The target was a SnoaL-like domain-containing protein from Devosiaceae, possibly a single domain of it. Its site was a largely helical surface with neighboring loops and a strand, where charged side chains lay among hydrophobic ones.

Target sequence: MTQLIDVVRAYFRGIEQGDLNAVLDCYWDDAVQIEWPNRLKAKGDRRGIAQLAADFGKGRALLSRQSYEVERFAETANYVVVEVLWRGSLAMPVGKLAAGNEMVAHSSIAFDFRDGRITSQRNYDCFEEF

Starting antibody Fv: VH: EVQLVQSGAEVKKPGESLRISCKGSGYTFTGYGITWVRQMPGKGLEWMGRIQPKVGLTNYSPSFQGHVTISADKSISTAYLQWSSLKASDTAMYYCARIEDPAQLGLLYWGQGTLVTVSS VL: DIQMTQSPSSLSASVGDRVTITCRASQSVSKYLNWYQQKPGKAPKLLIYAASSLQSGVPSRFSGSGSGTDFTLTISSLQPEDFATYYCQQSLTTELWTFGQGTKVEIK

Structure prediction before any mutation:
Amino acid sequence: MTQLIDVVRAYFRGIEQGDLNAVLDCYWDDAVQIEWPNRLKAKGDRRGIAQLAADFGKGRALLSRQSYEVERFAETANYVVVEVLWRGSLAMPVGKLAAGNEMVAHSSIAFDFRDGRITSQRNYDCFEEF
Amino acid sequence: EVQLVQSGAEVKKPGESLRISCKGSGYTFTGYGITWVRQMPGKGLEWMGRIQPKVGLTNYSPSFQGHVTISADKSISTAYLQWSSLKASDTAMYYCARIEDPAQLGLLYWGQGTLVTVSS
Amino acid sequence: DIQMTQSPSSLSASVGDRVTITCRASQSVSKYLNWYQQKPGKAPKLLIYAASSLQSGVPSRFSGSGSGTDFTLTISSLQPEDFATYYCQQSLTTELWTFGQGTKVEIK
């Protein structure tokens, strides 16, 4: 029996590998992803699955590599929240950071599930200065 | 109950087109990927490719890239495998299978197979 | 491209024998290795996922082990219904999956 944290880990692995199919496998088709306002996206963002898929390549253009380190999590029957350390190696300059430099975020990500797939996701991203 | 039901056996000639189907039932079709697997007579299993029905995204094995097309119609919960021009070497059993949850990555549910025979 | 090589290609064994089948990947696939059983005229049946996890409903005489490049399927005491062909399959990413060539287990 698959625990919900294992689906979250598969989601992060899909992103790290640039594997869009693996990422989409984690969601129902009616799922909504919310990125709350943050240093990289001042207005935040709200995306359904079609837009998330369409935008996937933009993240790859910005980053040559990225990683998620799950520092801790809490899981209930249909909910997971994770605290992660995110690191992205830049493919182009952003703010004070040059291409090749590392961008860092301390994030909390909340996921709601139905039958083992994500229906709602909310990202709280606290970027280190850049 | 989860079921994948494939279309019936086909007898074709080289150069003809063909589309075979795999209808899913007993689950939310767009929640799972579908893969196609070829088995030539007396030979092993070969992964051909997959489709993500949510957005129609496909991946193909290099051996099949450009030779087959994988598609899906989510309104009728059906995946397709299609050839524009069959070769005699396409004679095989073709299975569809559902890609389980992303943490498991196994193929638990399989269709019954579709035998395709291509001969002149 | 990740090649999966099974050994042996075939074997003959008696009921009650311990049977070991190996699978080697040309590069690390971590734990993302599945095992299937196939009987003539039937679709494959999932036995083991994630290298060592037993699929629900599969008898406990089946076990899987290994990580990285070297994997083993073991049948601790072969039963008459276990005469079949066995396949390993790597699932490291969703972009490219590969099956081993198969191992046919026959009754002696």

Binder residues are marked HC (heavy chain) or LC (light chain), unmarked residues belong to the target, and numbering is sequential along each chain. All structures and binding effects here were computed rather than observed. Each step was compared with the working design, the best one up to that point.

## Step 1: Tyrosines in CDR-H3 and CDR-L3

Consider HC Ala103Tyr with LC Thr93Tyr, which greatly worsened predicted binding. HC Ala103 had rested against Asp6, while LC Thr93 only grazed Gln17 and Asp19. The variant could not be placed reliably on the target. Either ring may have been too bulky, and neither was kept.

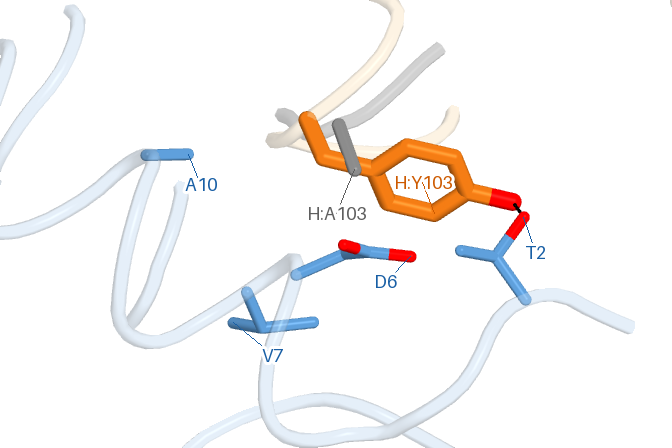
HC Ala103Tyr near Thr2, Asp6, Val7 and Ala10, with the old side chain gray, the new one orange and target residues blue. Here and below, any dashes link polar atoms that lie close in one sampled model; the text goes by what most predictions agree on, which may be fewer bonds.

## Step 2: Neighbors in CDR-H1

HC Tyr32Ser and HC Gly33Arg yielded a binder predicted to grip far less firmly. HC Tyr32 had lain against Arg117, and HC Gly33 had no stable contact. No dependable complex emerged. Serine gave up the aromatic surface and arginine added bulk where there had been no side chain, so either could have been responsible.

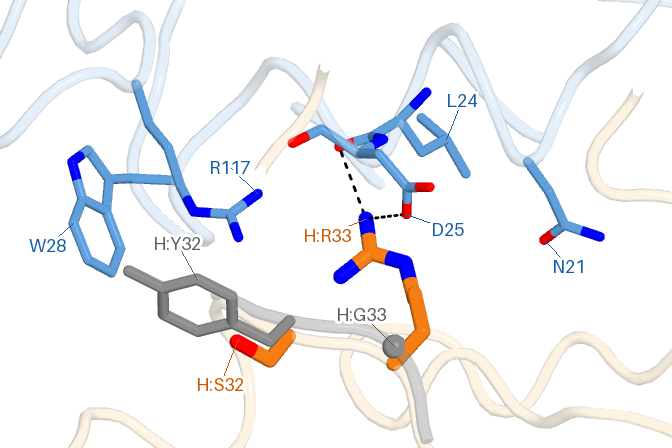
HC Gly33Arg and HC Tyr32Ser with Asn21, Leu24, Asp25, Trp28 and Arg117.

## Step 3: HC position 57

For HC Leu57Tyr, the computed verdict was a large loss. This CDR-H2 residue lay against Leu20 and Asn21 both before and after, but the hydrogen bond from LC Tyr32 to Arg13 disappeared. The larger ring may have nudged the binder, although the local contacts did not explain so large a drop.

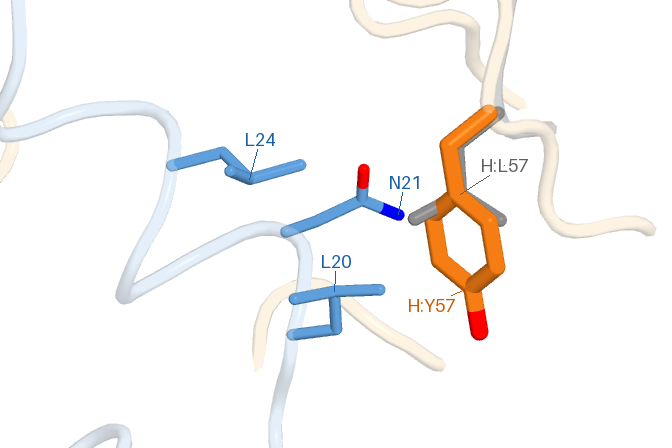
HC Leu57Tyr beside Leu20, Asn21 and Leu24.

## Step 4: Across the heavy-chain loops

According to the structural model, HC Gly31His, HC Lys54Arg and HC Asp101Thr together decreased binding sharply. The backbone of HC Gly31 had hydrogen-bonded to Arg117, and HC Asp101 to Thr2. HC Lys54 had bonded to the backbone of Leu24 and Tyr27 while lying against Trp28, Asp29 and Ile49. With all these sites altered, the binding mode was uncertain and no single cause could be assigned.

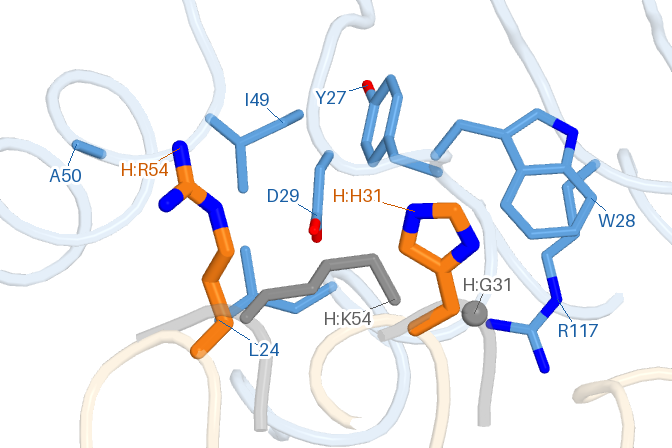
HC Lys54Arg and HC Gly31His near Leu24, Tyr27, Trp28, Asp29, Ile49 and Arg117.

## Step 5: Smaller side chains

Spread over CDR-H1, CDR-H3 and CDR-L3, HC Thr28Ser, HC Ala103Gly and LC Thr93Ser severely weakened predicted binding. Each removed a methyl group: from beside Trp28, from beside Asp6, and from the fringe near Gln17 and Asp19, respectively. The model found no convincing placement. Lost packing or a floppier CDR-H3 might account for this.

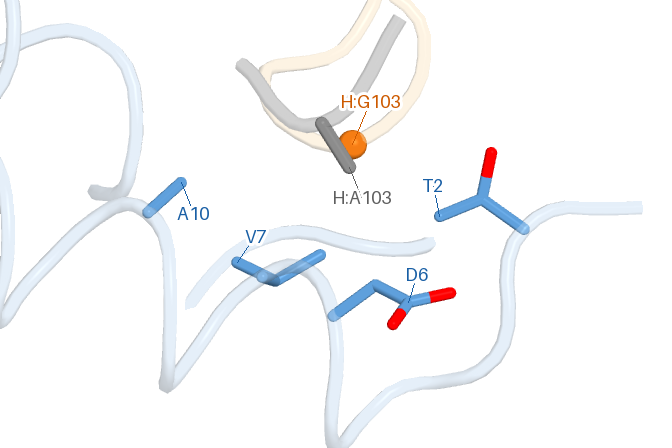
HC Ala103Gly near Thr2, Asp6, Val7 and Ala10.

## Step 6: HC 31, HC 57 and LC 92

With HC Gly31Leu, HC Leu57Thr and LC Leu92Ser in place, the binder was predicted to fall far short of the working design. The mutations added bulk at the backbone bond to Arg117, shortened the side chain covering Leu20 and Asn21, and trimmed a marginal contact with Gln17. The complex was too uncertain to show which mattered.

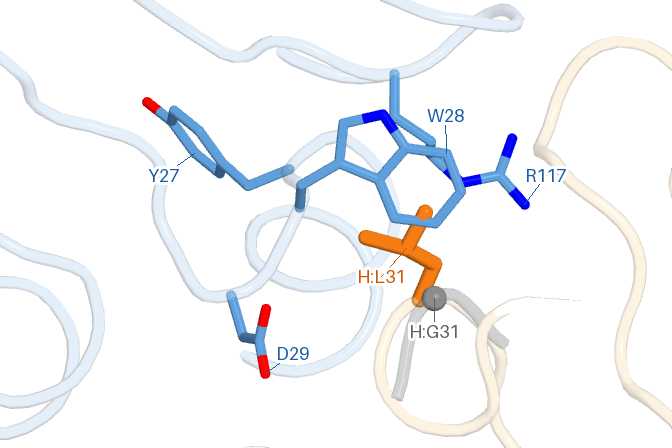
HC Gly31Leu near Tyr27, Trp28, Asp29 and Arg117, with the variant laid onto the earlier design's pose.

## Step 7: The rim of the interface

Consider HC Val55Ala, LC Tyr49Glu and LC Leu92Tyr, which greatly worsened modelled binding. The original contacts were faint: HC Val55 near Leu24 and Ile49, the framework residue LC Tyr49 near Met1, and LC Leu92 near Gln17. No reliable placement was found, and such light contacts did not explain why. The starting sequence remained the working design.

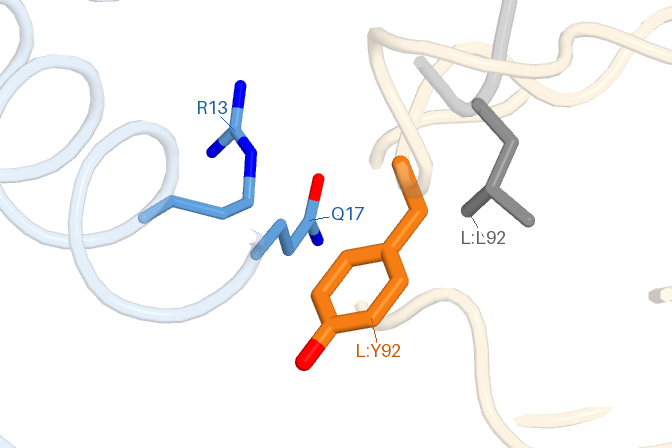
LC Leu92Tyr beside Arg13 and Gln17.

## Step 8: LC position 97

LC Trp97Gln yielded a binder predicted to grip more firmly. Neither residue at this CDR-L3 position made steady contact with the target. Elsewhere, HC Tyr32 gained a hydrogen bond to Arg117 and HC Gln104 one to Thr2, while HC Arg50 lost its packing against Asn21. The effect was presumably indirect, with removal of the large ring perhaps letting nearby loops settle. This became the working design.

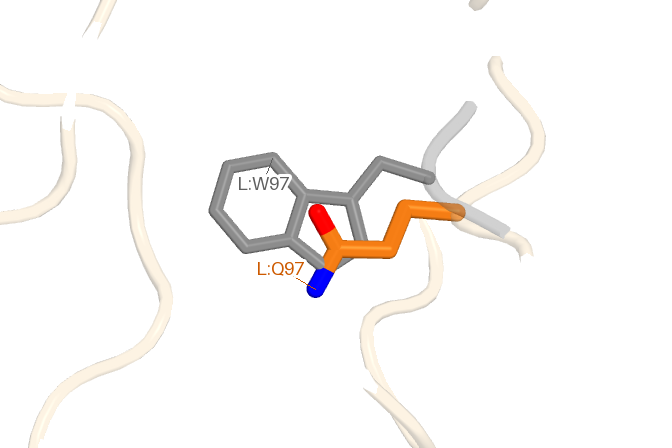
LC Trp97Gln, with no target residue close enough to be drawn.

## Step 9: Within CDR-H3

For HC Ile99Pro, HC Glu100Leu and HC Gln104His, the computed verdict was a gain. HC 99 gave up a faint contact with Asp25, and HC 100 stayed clear of the target. HC His104 kept the hydrogen bond to Thr2 and also packed against it. HC Lys74 gained a salt bridge to Asp29, and LC Thr94 gained packing on Asn21 but lost a bond to the Ala22 backbone.

Proline may have stiffened the loop, and removing glutamate may have suited this aspartate-rich surface, but the contributions could not be separated. All three mutations were carried forward.

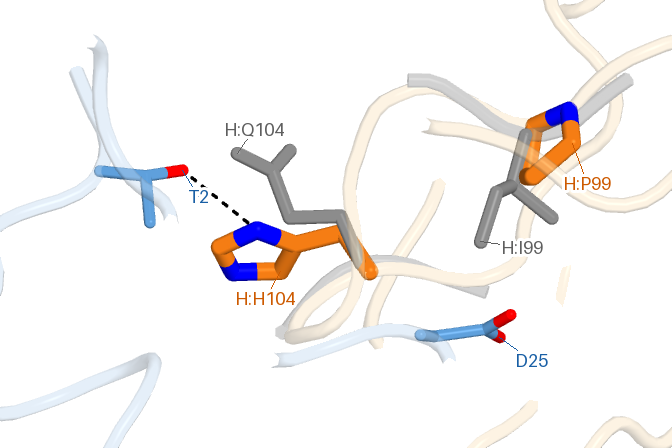
HC Gln104His and HC Ile99Pro with Thr2 and Asp25.

## Step 10: HC 30, 50 and 105

According to the structural model, HC Thr30Met, HC Arg50Trp and HC Leu105Ile decreased binding sharply. HC Thr30 had hydrogen-bonded to Asp29, and HC Arg50 had formed a salt bridge with Asp25. Neither replacement held a contact, and HC 105 had none before or after. The binder shifted, losing the HC Leu57 and HC Asn59 contacts with Asn21 and the HC Lys74 bridge. Hydrophobic residues were probably poor partners for these aspartates.

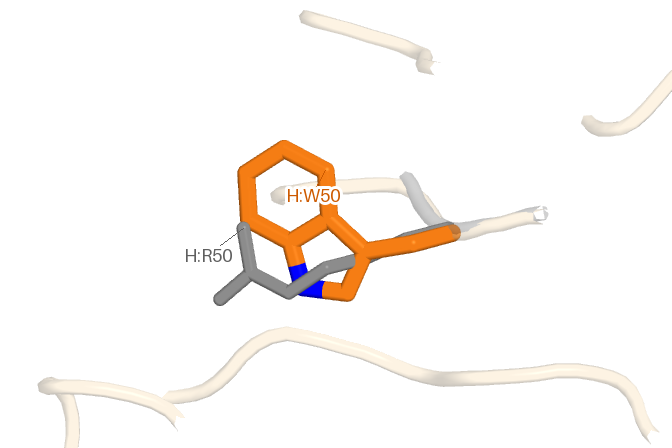
HC Arg50Trp, with the old binder laid onto the new pose and no target residue close enough to be drawn.

## Step 11: HC 50 and LC 94

In CDR-H2 and CDR-L3, HC Arg50Ser and LC Thr94Lys severely weakened predicted binding. HC Ser50 merely grazed Asn21, and LC Lys94 took over the salt bridge to Asp25. LC 94 kept its backbone bond to Asp19 but lost the one made by the threonine side chain. The HC Lys74 bridge and a backbone bond from LC Leu92 to Gln17 also vanished. Supplying the charge from another position apparently did not make up for these losses.

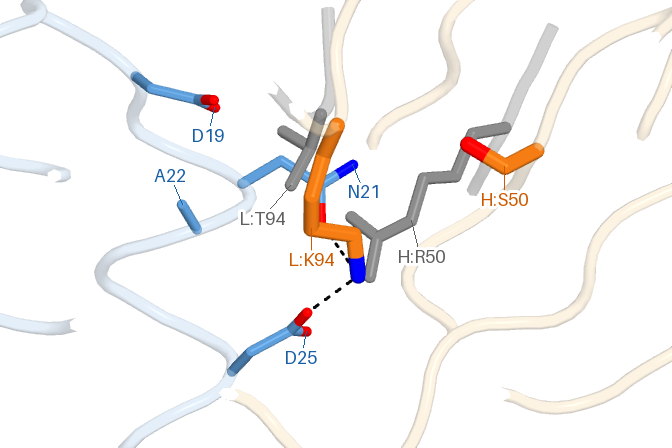
LC Thr94Lys and HC Arg50Ser with Asp19, Asn21, Ala22 and Asp25.

## Step 12: HC position 52

With HC Gln52Glu in place, the binder was predicted to fall well below the working design. The CDR-H2 glutamine had packed against Leu24 and hydrogen-bonded to Asp25. Glutamate held neither contact, the binder moved, and LC Leu92 lost its bond to Gln17. The two side chains are nearly identical in shape, so the likely cause was exchanging a hydrogen-bond donor for a negative charge beside Asp25.

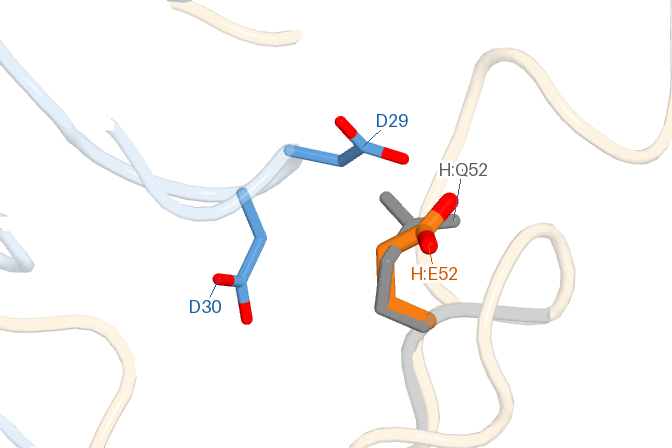
HC Gln52Glu with Asp29 and Asp30, with the old binder laid onto the new pose.

## Step 13: CDR-L1 and CDR-L3

Consider LC Val29Ile with LC Glu95Pro, which improved predicted binding. LC 29 had no stable target contact in either form. LC Glu95 had pressed its negative charge against Asp19, whereas proline only brushed Asp19 and Asn21. HC Arg50 regained its packing on Asn21, although the HC Lys74 bridge, the LC Leu92 bond to Gln17 and LC Thr94 packing on Asp19 were lost. Relief of charge repulsion was a plausible, though untested, explanation. Both mutations joined the working design.

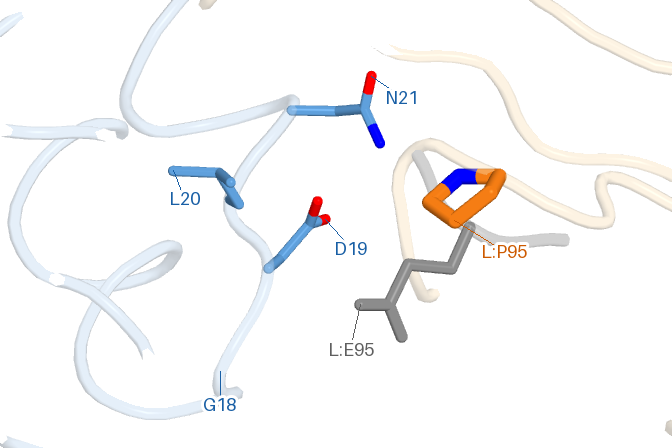
LC Glu95Pro beside Gly18, Asp19, Leu20 and Asn21.

## Step 14: HC position 55

HC Val55Tyr yielded a binder predicted to grip much less firmly. Tyrosine packed against Leu24 and Ile49, which the CDR-H2 valine had only skimmed, and new contacts appeared at Asn21, Val7 and Asp6. However, HC Thr30 lost its hold on Asp29, and HC Tyr32 its hydrogen bond to Arg117. The extra packing seemed to come at the expense of CDR-H1.

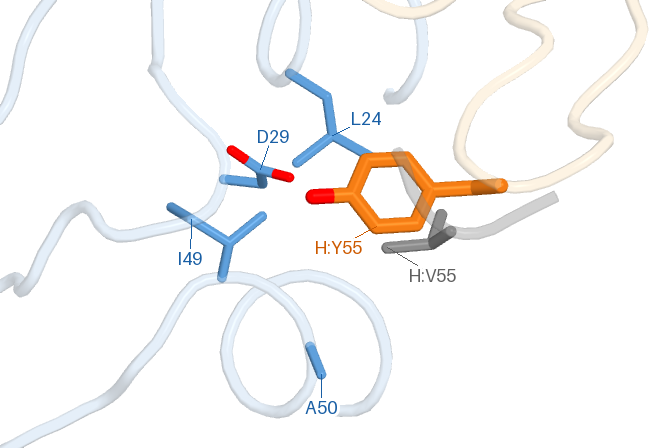
HC Val55Tyr with Leu24, Asp29, Ile49 and Ala50.

## Step 15: HC 33 and 54

For HC Gly33Ala and HC Lys54Arg, the computed verdict was a large loss. HC Gly33 had been just within reach of Asp25. HC Lys54 had lain along Leu24 and Ile49, bonded to the Tyr27 backbone and formed a salt bridge with Asp29. No trustworthy complex resulted. Arginine kept the charge, but its broader tip may not have fitted, or the added alanine methyl may have crowded the interface.

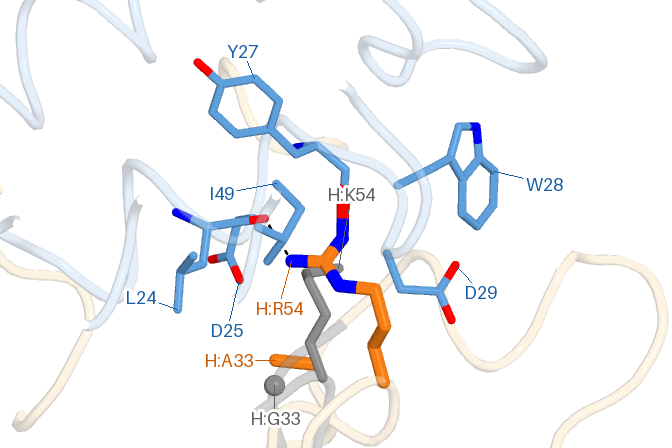
HC Lys54Arg and HC Gly33Ala near Leu24, Asp25, Tyr27, Trp28, Asp29 and Ile49.

## Step 16: HC position 31

According to the structural model, HC Gly31Arg decreased binding greatly. Arginine preserved the backbone bond to Arg117 and packed against Trp28, and contacts appeared at Leu24, Asn21 and Val7. Yet HC Thr28 lost its packing on Trp28, HC Thr30 its packing on Asp29, and HC Tyr32 its bond to Arg117. A large side chain here probably displaced its CDR-H1 neighbors, which would also fit the variants carrying histidine and leucine.

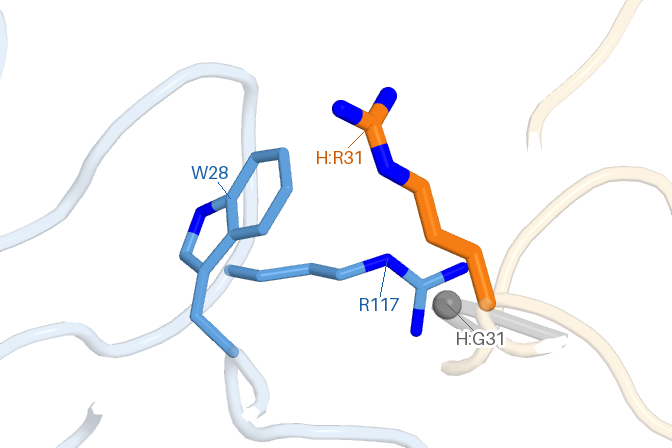
HC Gly31Arg beside Trp28 and Arg117.

## The final design

The best design came from step 13. It carried HC Ile99Pro, HC Glu100Leu, HC Gln104His, LC Val29Ile, LC Glu95Pro and LC Trp97Gln. It was predicted to bind far better than the start, and its interface was modelled with confidence.

Final sequence: VH: EVQLVQSGAEVKKPGESLRISCKGSGYTFTGYGITWVRQMPGKGLEWMGRIQPKVGLTNYSPSFQGHVTISADKSISTAYLQWSSLKASDTAMYYCARPLDPAHLGLLYWGQGTLVTVSS VL: DIQMTQSPSSLSASVGDRVTITCRASQSISKYLNWYQQKPGKAPKLLIYAASSLQSGVPSRFSGSGSGTDFTLTISSLQPEDFATYYCQQSLTTPLQTFGQGTKVEIK

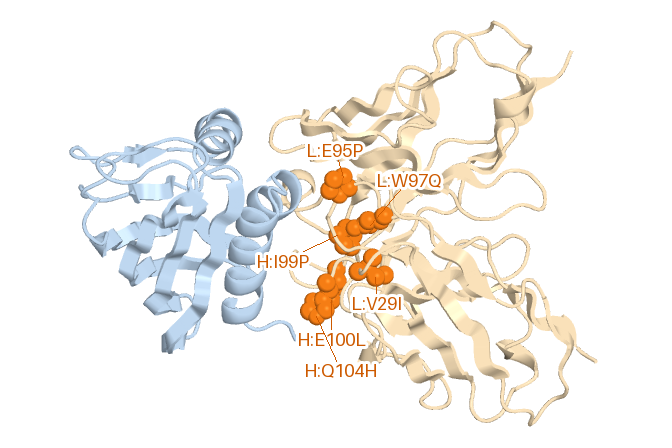
The final complex, with the target pale blue, the binder pale orange and the side chains that differ from the start shown as orange spheres.

## What the target wants

The predictions favored positive or hydrogen-bond-donating partners for the target's central aspartates: HC Arg50 and HC Gln52 for Asp25, and HC Thr30 and HC Lys54 for Asp29. Beside them, they favored glycine at HC 31, with HC Tyr32 against Arg117 and HC Thr28 against Trp28. Medium-sized aliphatic residues suited HC 55 and HC 57, next to Leu24 and Leu20.

The rest of the modelled interface paired HC Asn59 with Asn21, HC Pro102 with Asp25 and Cys26, and HC Ala103 with Asp6. Polar residues at HC 101 and HC 104 held Thr2, LC Tyr32 held Arg13, and LC Thr94 held Asp19. Many of these positions were changed only in combination or not at all, so their preferences remained tentative.

The predictions argued against a negative charge beside Asp25, probably also beside Asp19, and against bulky residues at HC 31, 55 and 57, even when these added contacts. They favored preserving the CDR-H1 and CDR-H2 contacts while adjusting the margins and supporting residues of CDR-H3 and CDR-L3.